The target is a nitroreductase family protein: MELLDVMLKRRSTRKFNQEPITKEELDKILASALLAPTSMNRKPCNFMVVERKETLEELSKAKDHGADLISGADKAIVVVADTFLADTWIEDSSIALTYMHLMAAELDIGSCWVQIHLRSRDGVDSEEIVREILKIDDYYRVVGILALGHSDNIPKPHSLEDIDKNKIHFLV

The starting nanobody, numbered sequentially like the target, is: DVQLQASGGGSVQAGGSLRLSCVASQNVSRFVFMGWYRQVPGSQRERVALIYRDKIFYAGSVEGRFTISRDNAKNSIYLQMNNLKPEDSAVYYCRASDVVPYWGQGTQVTVSS

The two are predicted to dock like this:
């Protein structure tokens, strides 16, 4: 499959069925994250795989809106960044999340990026809530969580005809 | 699960020295952060010394008097405390982490004037 076809196919999936993600599928998704480029090749990101239903349920409550879908996921991958290593941890984490999102689309696995950085639950920083749930050291920061699962309702792929070419400016 | 066993605390007069030890149940080379913290009752734990990979950091109140070190062969980290002051009296905890932190049970240091 060509990369552009994967990009067109990638959609955020918020409802998941009960079909489990296989070890082979998970290994490919995690490999894509570890292959993602990082500033100065510093590799500050670590990937916590969450499989327990109780923990997925806790994570689904980590922010006021937009995390509920996690409770129905088969797995979630929490990207945690060592900020002693890199001041570009937001960018590095975001590239890794994107690589995993695209790999999941290639594998016909539904996924959704759940933003954690700069989010809250009842005025409490969602990042602190996620660190408490997963017992993450406060030297690490959390940009987001990728929820993963198979889905019966795959959104229609994007079309190249729908892109807004007015966002492209040539300096001639 | 990682177990950390801290030891070496005790009572000493001001100006004295103590050496704290912390033995890990796993190879200490796996950890990104290793350190010593201390706590006086009623207060939050404060970081005293930290090894981050190959870099070392100290709290300003102990710099020049305390030395943290690592011995990978013995799966241990140490805190050499020299020129101790009554203000150094606390329960000292070792801590190690790679994403997830683990704590030792603590060892009491008491410095009398």
């Amino acid at each position: 499959m060509e990369l552009l076809d994967v990009m067109l196919k990638r959609r955020s999936t918020r409802k998941f069925n009960q079909e489990p993600i296989t070890k082979e599928e998970l290994d490919k998704i995690l490999a894509s994250a570890l292959l993602a480029p990082t500033s100065m090749n510093r590799k500050p990101c670590n990937f916590m795989v969450v499989e327990r239903k109780e923990t997925l349920e806790e994570l689904s409550k980590a922010k006021d809106h937009g995390a509920d879908l996690i409770s129905g996921a088969d797995k979630a991958i929490v990207v945690v960044a060592d900020t002693f290593l890199a001041d570009t941890w937001i960018e590095d984490s975001s590239i890794a999340l994107t690589y995993m999102h695209l790999m999941a689309a290639e594998l016909d696995i539904g996924s959704c990026w759940v933003q954690i950085h700069l989010r809250s639950r009842d005025g409490v920083d969602s990042e602190e809530i996620v660190r408490e749930i997963l017992k993450i050291d406060d030297y690490y920061r959390v940009v987001g969580i990728l929820a993963l699962g198979h889905s019966d309702n795959i959104p229609k792929p994007h079309s190249l005809e729908d892109i807004d070419k007015n966002k492209i400016h040539f300096l001639v | 699960d990682v177990q950390l066993q801290a030891s070496g605390g005790g009572s000493v007069q001001a100006g004295g020295s103590l050496r704290l030890s912390c033995v890990a149940s796993q190879n200490v080379s796996r950890f990104v952060f290793m350190g010593w913290y201390r706590q006086v009752p009623g207060s939050q734990r404060e970081r005293v010394a930290l090894i981050y990979r190959d870099k070392i950091f100290y709290a300003g109140s102990v710099e020049g008097r305390f030395t943290i070190s690592r011995d990978n062969a013995k799966n241990s980290i140490y805190l050499q405390m020299n020129n101790l002051k009554p203000e150094d009296s606390a329960v000292y905890y070792c801590r190690a982490s790679d994403v997830v932190p683990y704590w030792g049970q603590g060892t009491q240091v008491t410095v009398s004037s």

All structures and changes in binding here are predictions, and none has been measured.

Trial 1 makes the swap R95L in CDR3 and scores far below the starting design. The binder's R95 forms a salt bridge with the target's D137, and with leucine there the model cannot settle on a complex. Losing that charge pair is the likely cause.

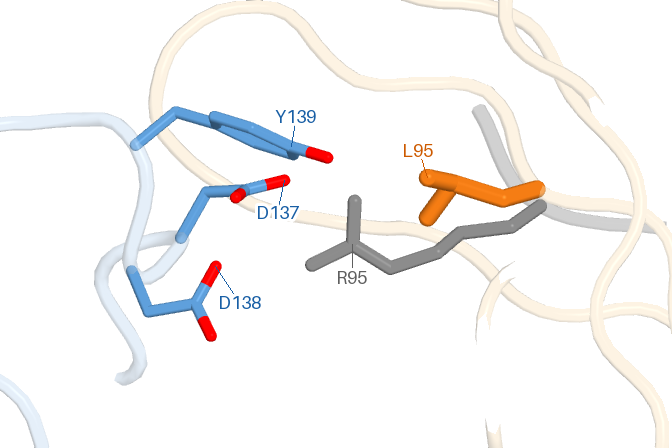
R95L is shown with the old side chain gray, the new one orange, and target residues D137, D138 and Y139 blue. Here and below, any dashes link polar atoms that lie close in one sampled model; some don't hold up in repeat predictions, and the text doesn't count them.

Trial 2 pairs F57W in CDR2 with V100T in CDR3, and it ranks lower. Threonine gains a hydrogen bond to the backbone of target K135, and a backbone bond to target Y140 shifts from binder V99 to D98. However, tryptophan loses phenylalanine's packing against target F84, and binder L50 loses that contact too. Those losses may outweigh the gain, though neither swap is isolated.

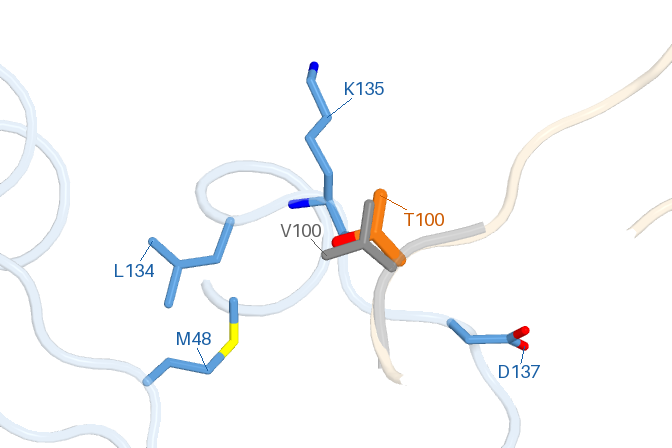
V100T is shown beside target M48, L134, K135 and D137.

In trial 3, F33L in CDR1 and V99G in CDR3 have a strongly negative predicted effect. F33 lies against the target's aromatic F84, Y139 and Y140. V99 nestles among target N46, M48, V80, I136 and Y140, while its backbone hydrogen-bonds to D137 and Y140. The variant has no reliable placement, plausibly because it gives up packing at both sites.

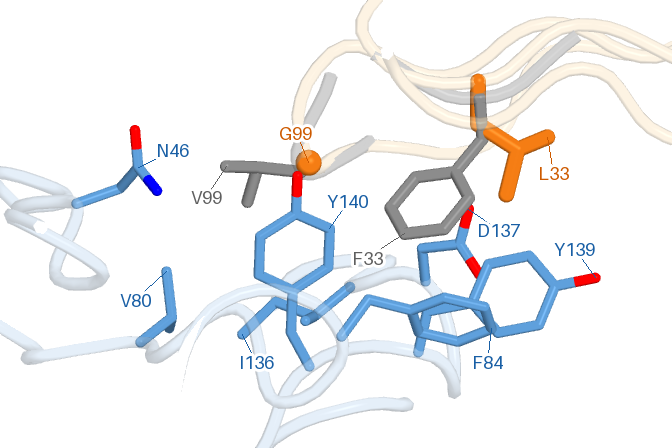
V99G and F33L are laid onto the earlier pose, near target V80, F84, I136, Y139 and Y140.

Trial 4, Y52I in CDR2 with V100M, ranks far lower. Y52 hydrogen-bonds to target D82 and the backbone of L85, and rests against F84, whereas V100 only grazes the target. The new complex is uncertain. Isoleucine's side chain cannot make those bonds, which makes it the likelier cause.

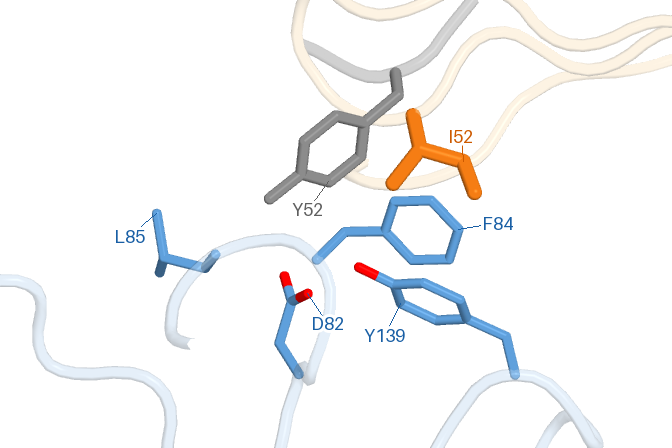
Y52I appears with target D82, F84, L85 and Y139.

Trial 5 tries Y52H, which scores far above the start and becomes the running best. Histidine keeps the hydrogen bond to target D82 and the packing against D82 and F84. It trades the bond to target L85's backbone for packing against that residue, which binder R53 now touches too. A smaller polar ring may let CDR2 sit more snugly.

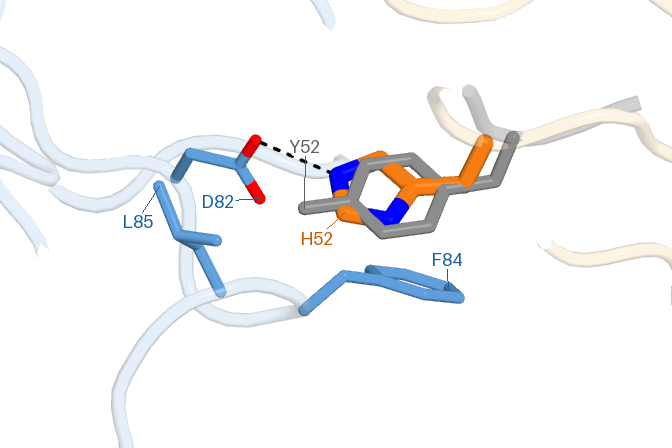
Y52H is drawn with target D82, F84 and L85.

Trial 6 adds F33L alone, and by the model the design is far less likely to bind. In the running best, F33 contacts target D82, F84, Y139 and Y140, but with leucine no convincing complex emerges. This aromatic patch seems to need a broad ring, beyond simple hydrophobicity.

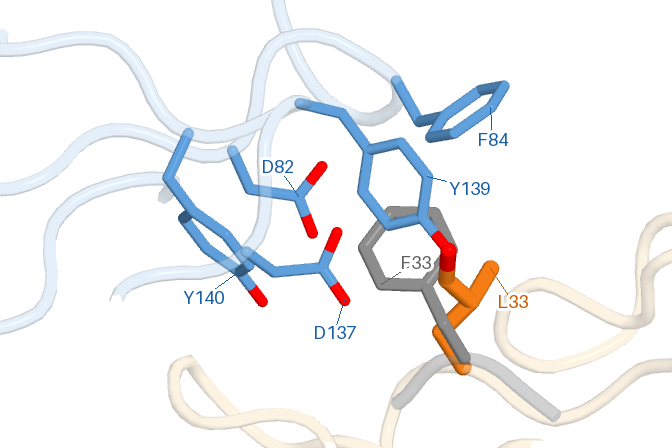
F33L is shown among target D82, F84, D137, Y139 and Y140.

Trial 7 combines H52M with S97K in CDR3 and scores far below the running best. H52 hydrogen-bonds to target D82, and S97 to target D137. Lysine might seem to suit an aspartate, yet the model cannot place this variant reliably. Lysine's length, methionine's loss of the polar ring, or both could be responsible.

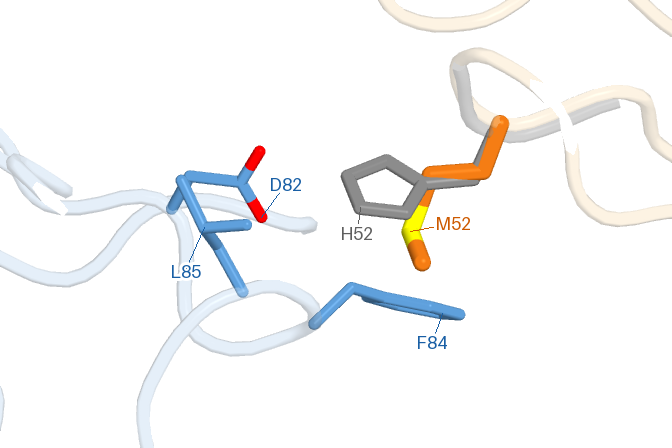
H52M is overlaid on the earlier pose beside target D82, F84 and L85.

For trial 8, L50I in CDR2, the predicted effect is negative. Leucine touches both F84 and Y139 on the target, while isoleucine reaches only F84. The binder's framework residue R47 also loses its hydrogen bond to Y139. Branching closer to the backbone apparently leaves that tyrosine less well supported.

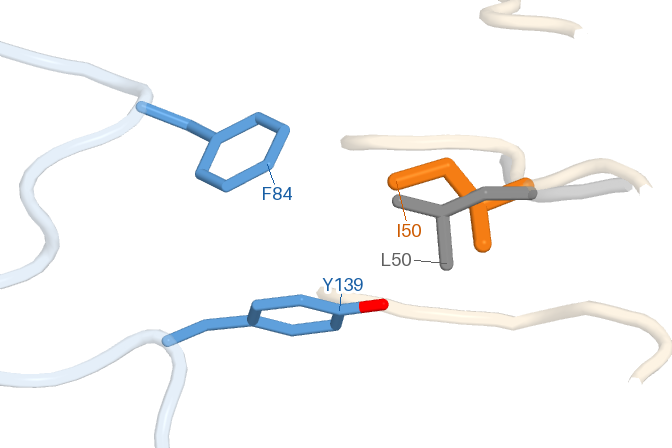
L50I appears with target F84 and Y139.

Trial 9 is V100L, and it ranks lower. Valine rests against target K135 in the running best, whereas leucine only brushes M48, L134 and K135. The longer side chain seems to fit this edge less well.

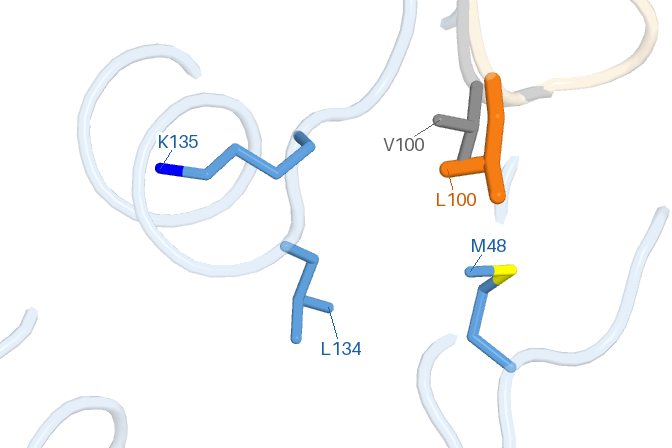
V100L is drawn beside target M48, L134 and K135.

Trial 10 brings S97Q and V99L, and the predicted effect is strongly negative. Serine bonds to target D137 and valine fills the hollow around target M48, V80 and I136. With both enlarged, the model finds no dependable arrangement, suggesting that at least one site has little spare room.

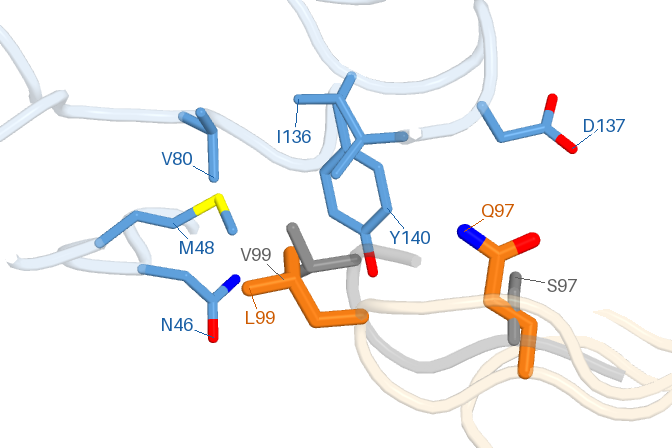
V99L and S97Q are shown with target N46, M48, V80, I136, D137 and Y140.

Trial 11, R95K with P101L in CDR3, ranks higher, and both swaps join H52 in the running best. Arginine had been pairing with target D137 and D138. Lysine keeps the D137 salt bridge and adds packing against target Y139. Leucine retains proline's contact with D137 and gains a backbone hydrogen bond to target K135, plausibly because it has the amide hydrogen that proline lacks. Either swap, or both, could supply the gain.

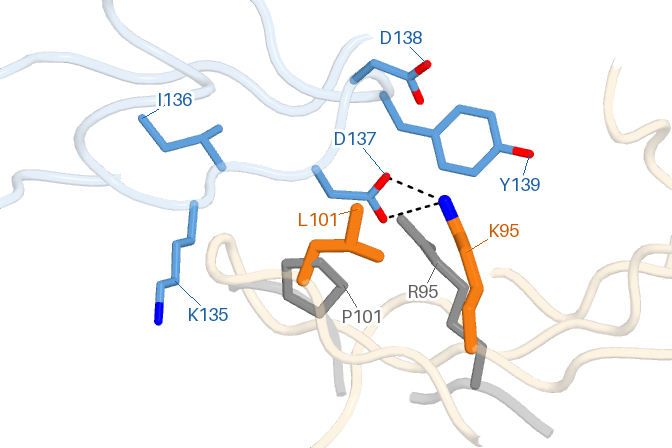
R95K and P101L appear alongside target K135, I136, D137, D138 and Y139.

Trial 12, V100I, scores about level with the running best. Valine now only skims target M48, L134 and K135. Isoleucine makes firmer contact with M48, but that seems to count for little, and valine stays.

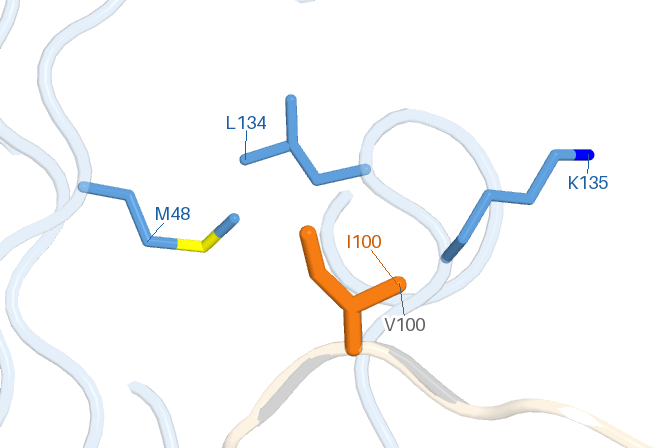
V100I is shown near target M48, L134 and K135.

In trial 13, the predicted effect of L101M is roughly neutral, so leucine stays. Methionine preserves the backbone bond to target K135 and the packing against D137, although binder K95 loses contact with target Y139. The backbone may matter more here than the exact side chain.

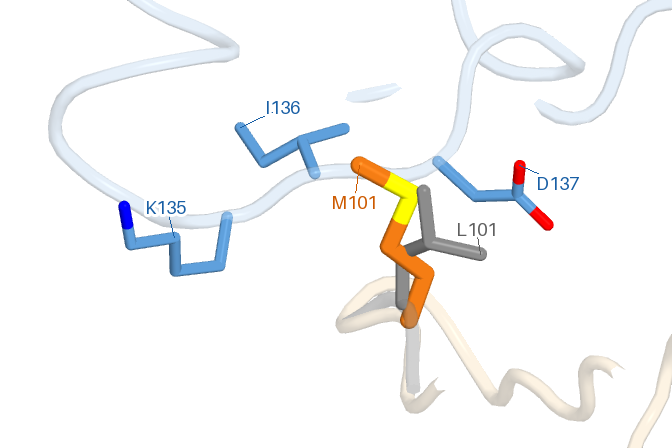
L101M is drawn with target K135, I136 and D137.

Trial 14 joins R53Y in CDR2 to D98N in CDR3 and scores above the running best, so both are carried forward. Tyrosine gives up arginine's salt bridge to target D82 but still leans on L85. Asparagine, like aspartate, makes only glancing contact with target N46 and Y140. The contacts do not explain the gain, though removing a negative charge near an acidic surface might help.

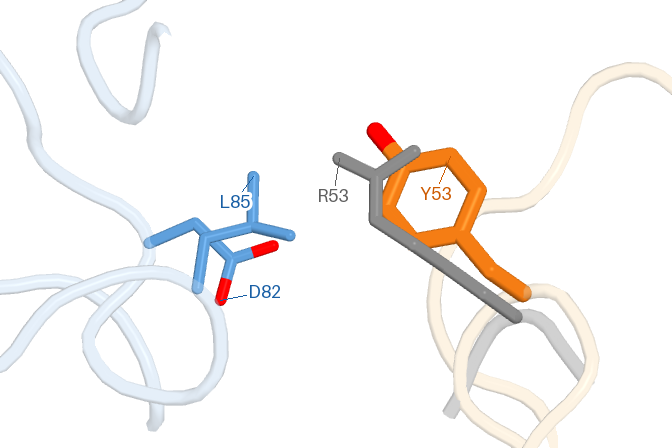
R53Y appears beside target D82 and L85.

With V99S and V100G, trial 15 is much less likely to bind, by the model. V99 occupies a largely hydrophobic hollow on the target, with V100 at its edge, and the variant has no well-defined position. A small polar serine probably fills that hollow poorly, and glycine may loosen the loop.

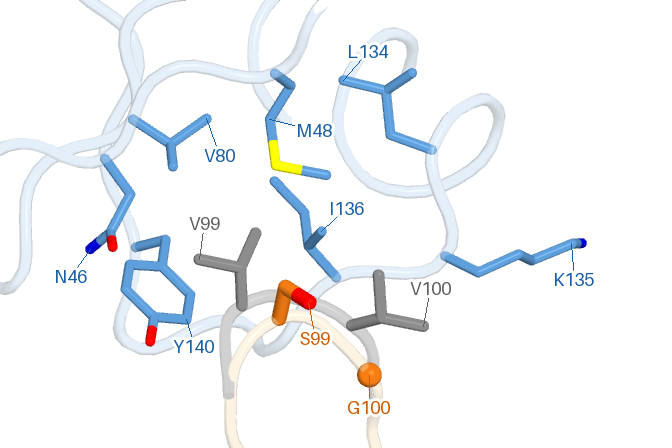
V99S and V100G are shown among target N46, M48, V80, L134, K135, I136 and Y140.

Trial 16, F33G with L50D, ranks far lower. Glycine keeps none of the ring's steady contacts. Aspartate hydrogen-bonds to target Y139 but loses leucine's contact with F84. Binder H52 shifts from target L85 to Y139, binder F57 leaves F84, and framework Y37 loses its bond to Y139. The new contacts apparently cannot repay so much lost packing.

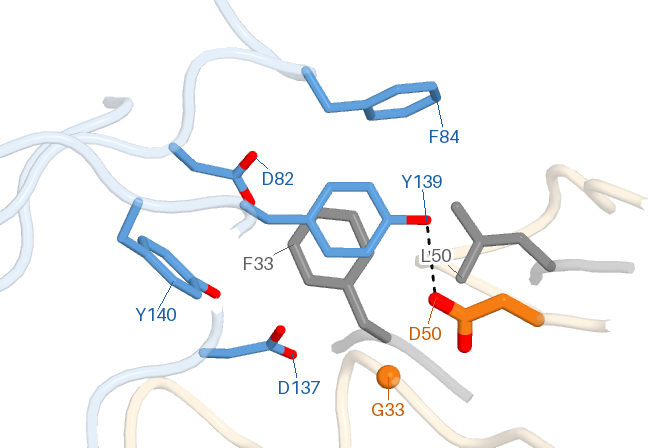
F33G and L50D are drawn with target D82, F84, D137, Y139 and Y140.

Trial 17 makes S97D and scores below the running best. Serine's hydrogen bond to target D137 gives way to two negative charges side by side. Aspartate does gain a bond to target Y140, but the repulsion, along with binder K95's lost packing against target Y139, probably outweighs it.

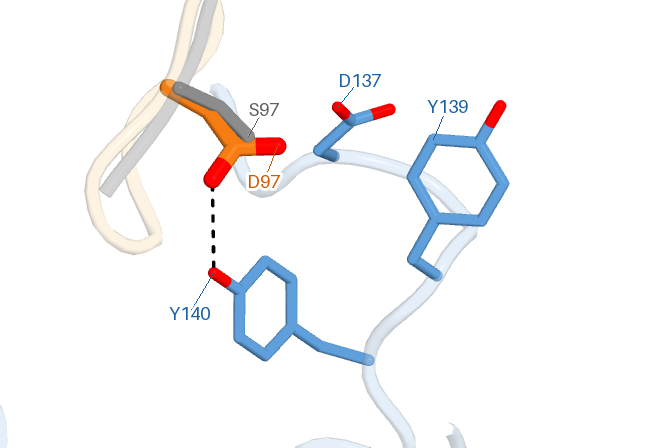
S97D appears with target D137, Y139 and Y140.

For trial 18, L50M with V99W, the predicted effect is strongly negative. L50 spans target F84 and Y139, and V99 fits among target M48, V80 and I136. After the swaps, the model offers no trustworthy complex. Tryptophan is probably too bulky for that hollow, although methionine may contribute.

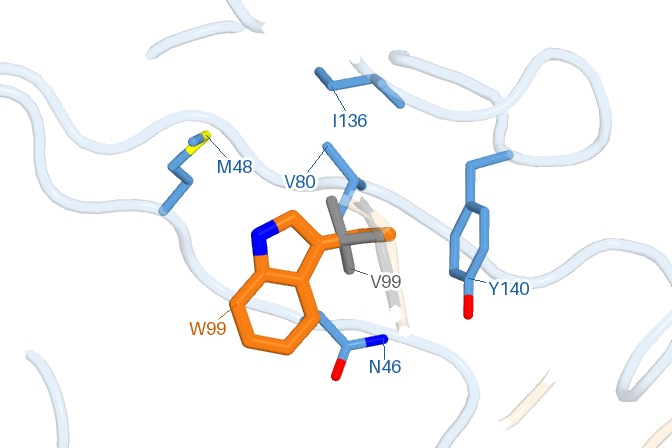
V99W is shown against target N46, M48, V80, I136 and Y140.

The best design overall comes from trial 14 and carries Y52H, R53Y, R95K, D98N and P101L. It ranks far above the start, with a confidently predicted interface: DVQLQASGGGSVQAGGSLRLSCVASQNVSRFVFMGWYRQVPGSQRERVALIHYDKIFYAGSVEGRFTISRDNAKNSIYLQMNNLKPEDSAVYYCKASNVVLYWGQGTQVTVSS

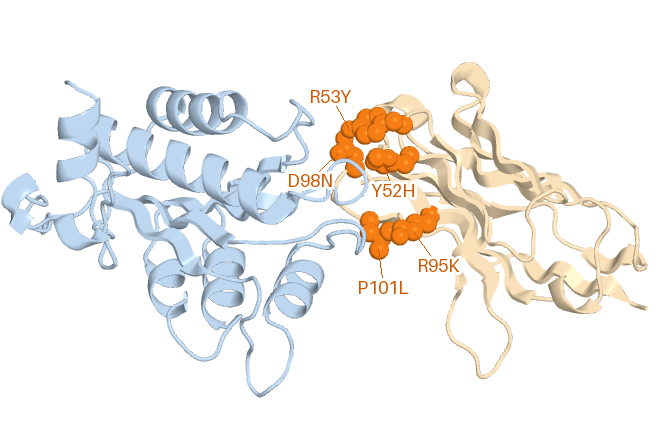
The final complex shows the target in pale blue and the binder in pale orange, with changed side chains as orange spheres.

So what does this target want? Around its F84, Y139 and Y140, the predictions favor an aromatic ring at binder position 33, leucine at 50 and probably phenylalanine at 57, with framework Y37 and R47 hydrogen-bonding to Y139. Beside target D82 and L85, they favor histidine's compact polar ring at binder position 52 and accept tyrosine at 53.

In CDR3, they favor a positive charge at 95, facing target D137 and D138, and a small, neutral hydrogen-bond donor at 97. Valine appears to suit 99, though it is only ever replaced alongside another swap. Also on paired evidence, asparagine suits 98, and position 101 seems to benefit from a backbone free to bond with target K135. Position 100 takes valine or isoleucine.

The predictions argue against losing the ring at 33 or the charge at 95, against isoleucine at 50 or leucine at 100, and against an acid next to target D137. More tentatively, they discourage enlarging 97 or changing the size of 99.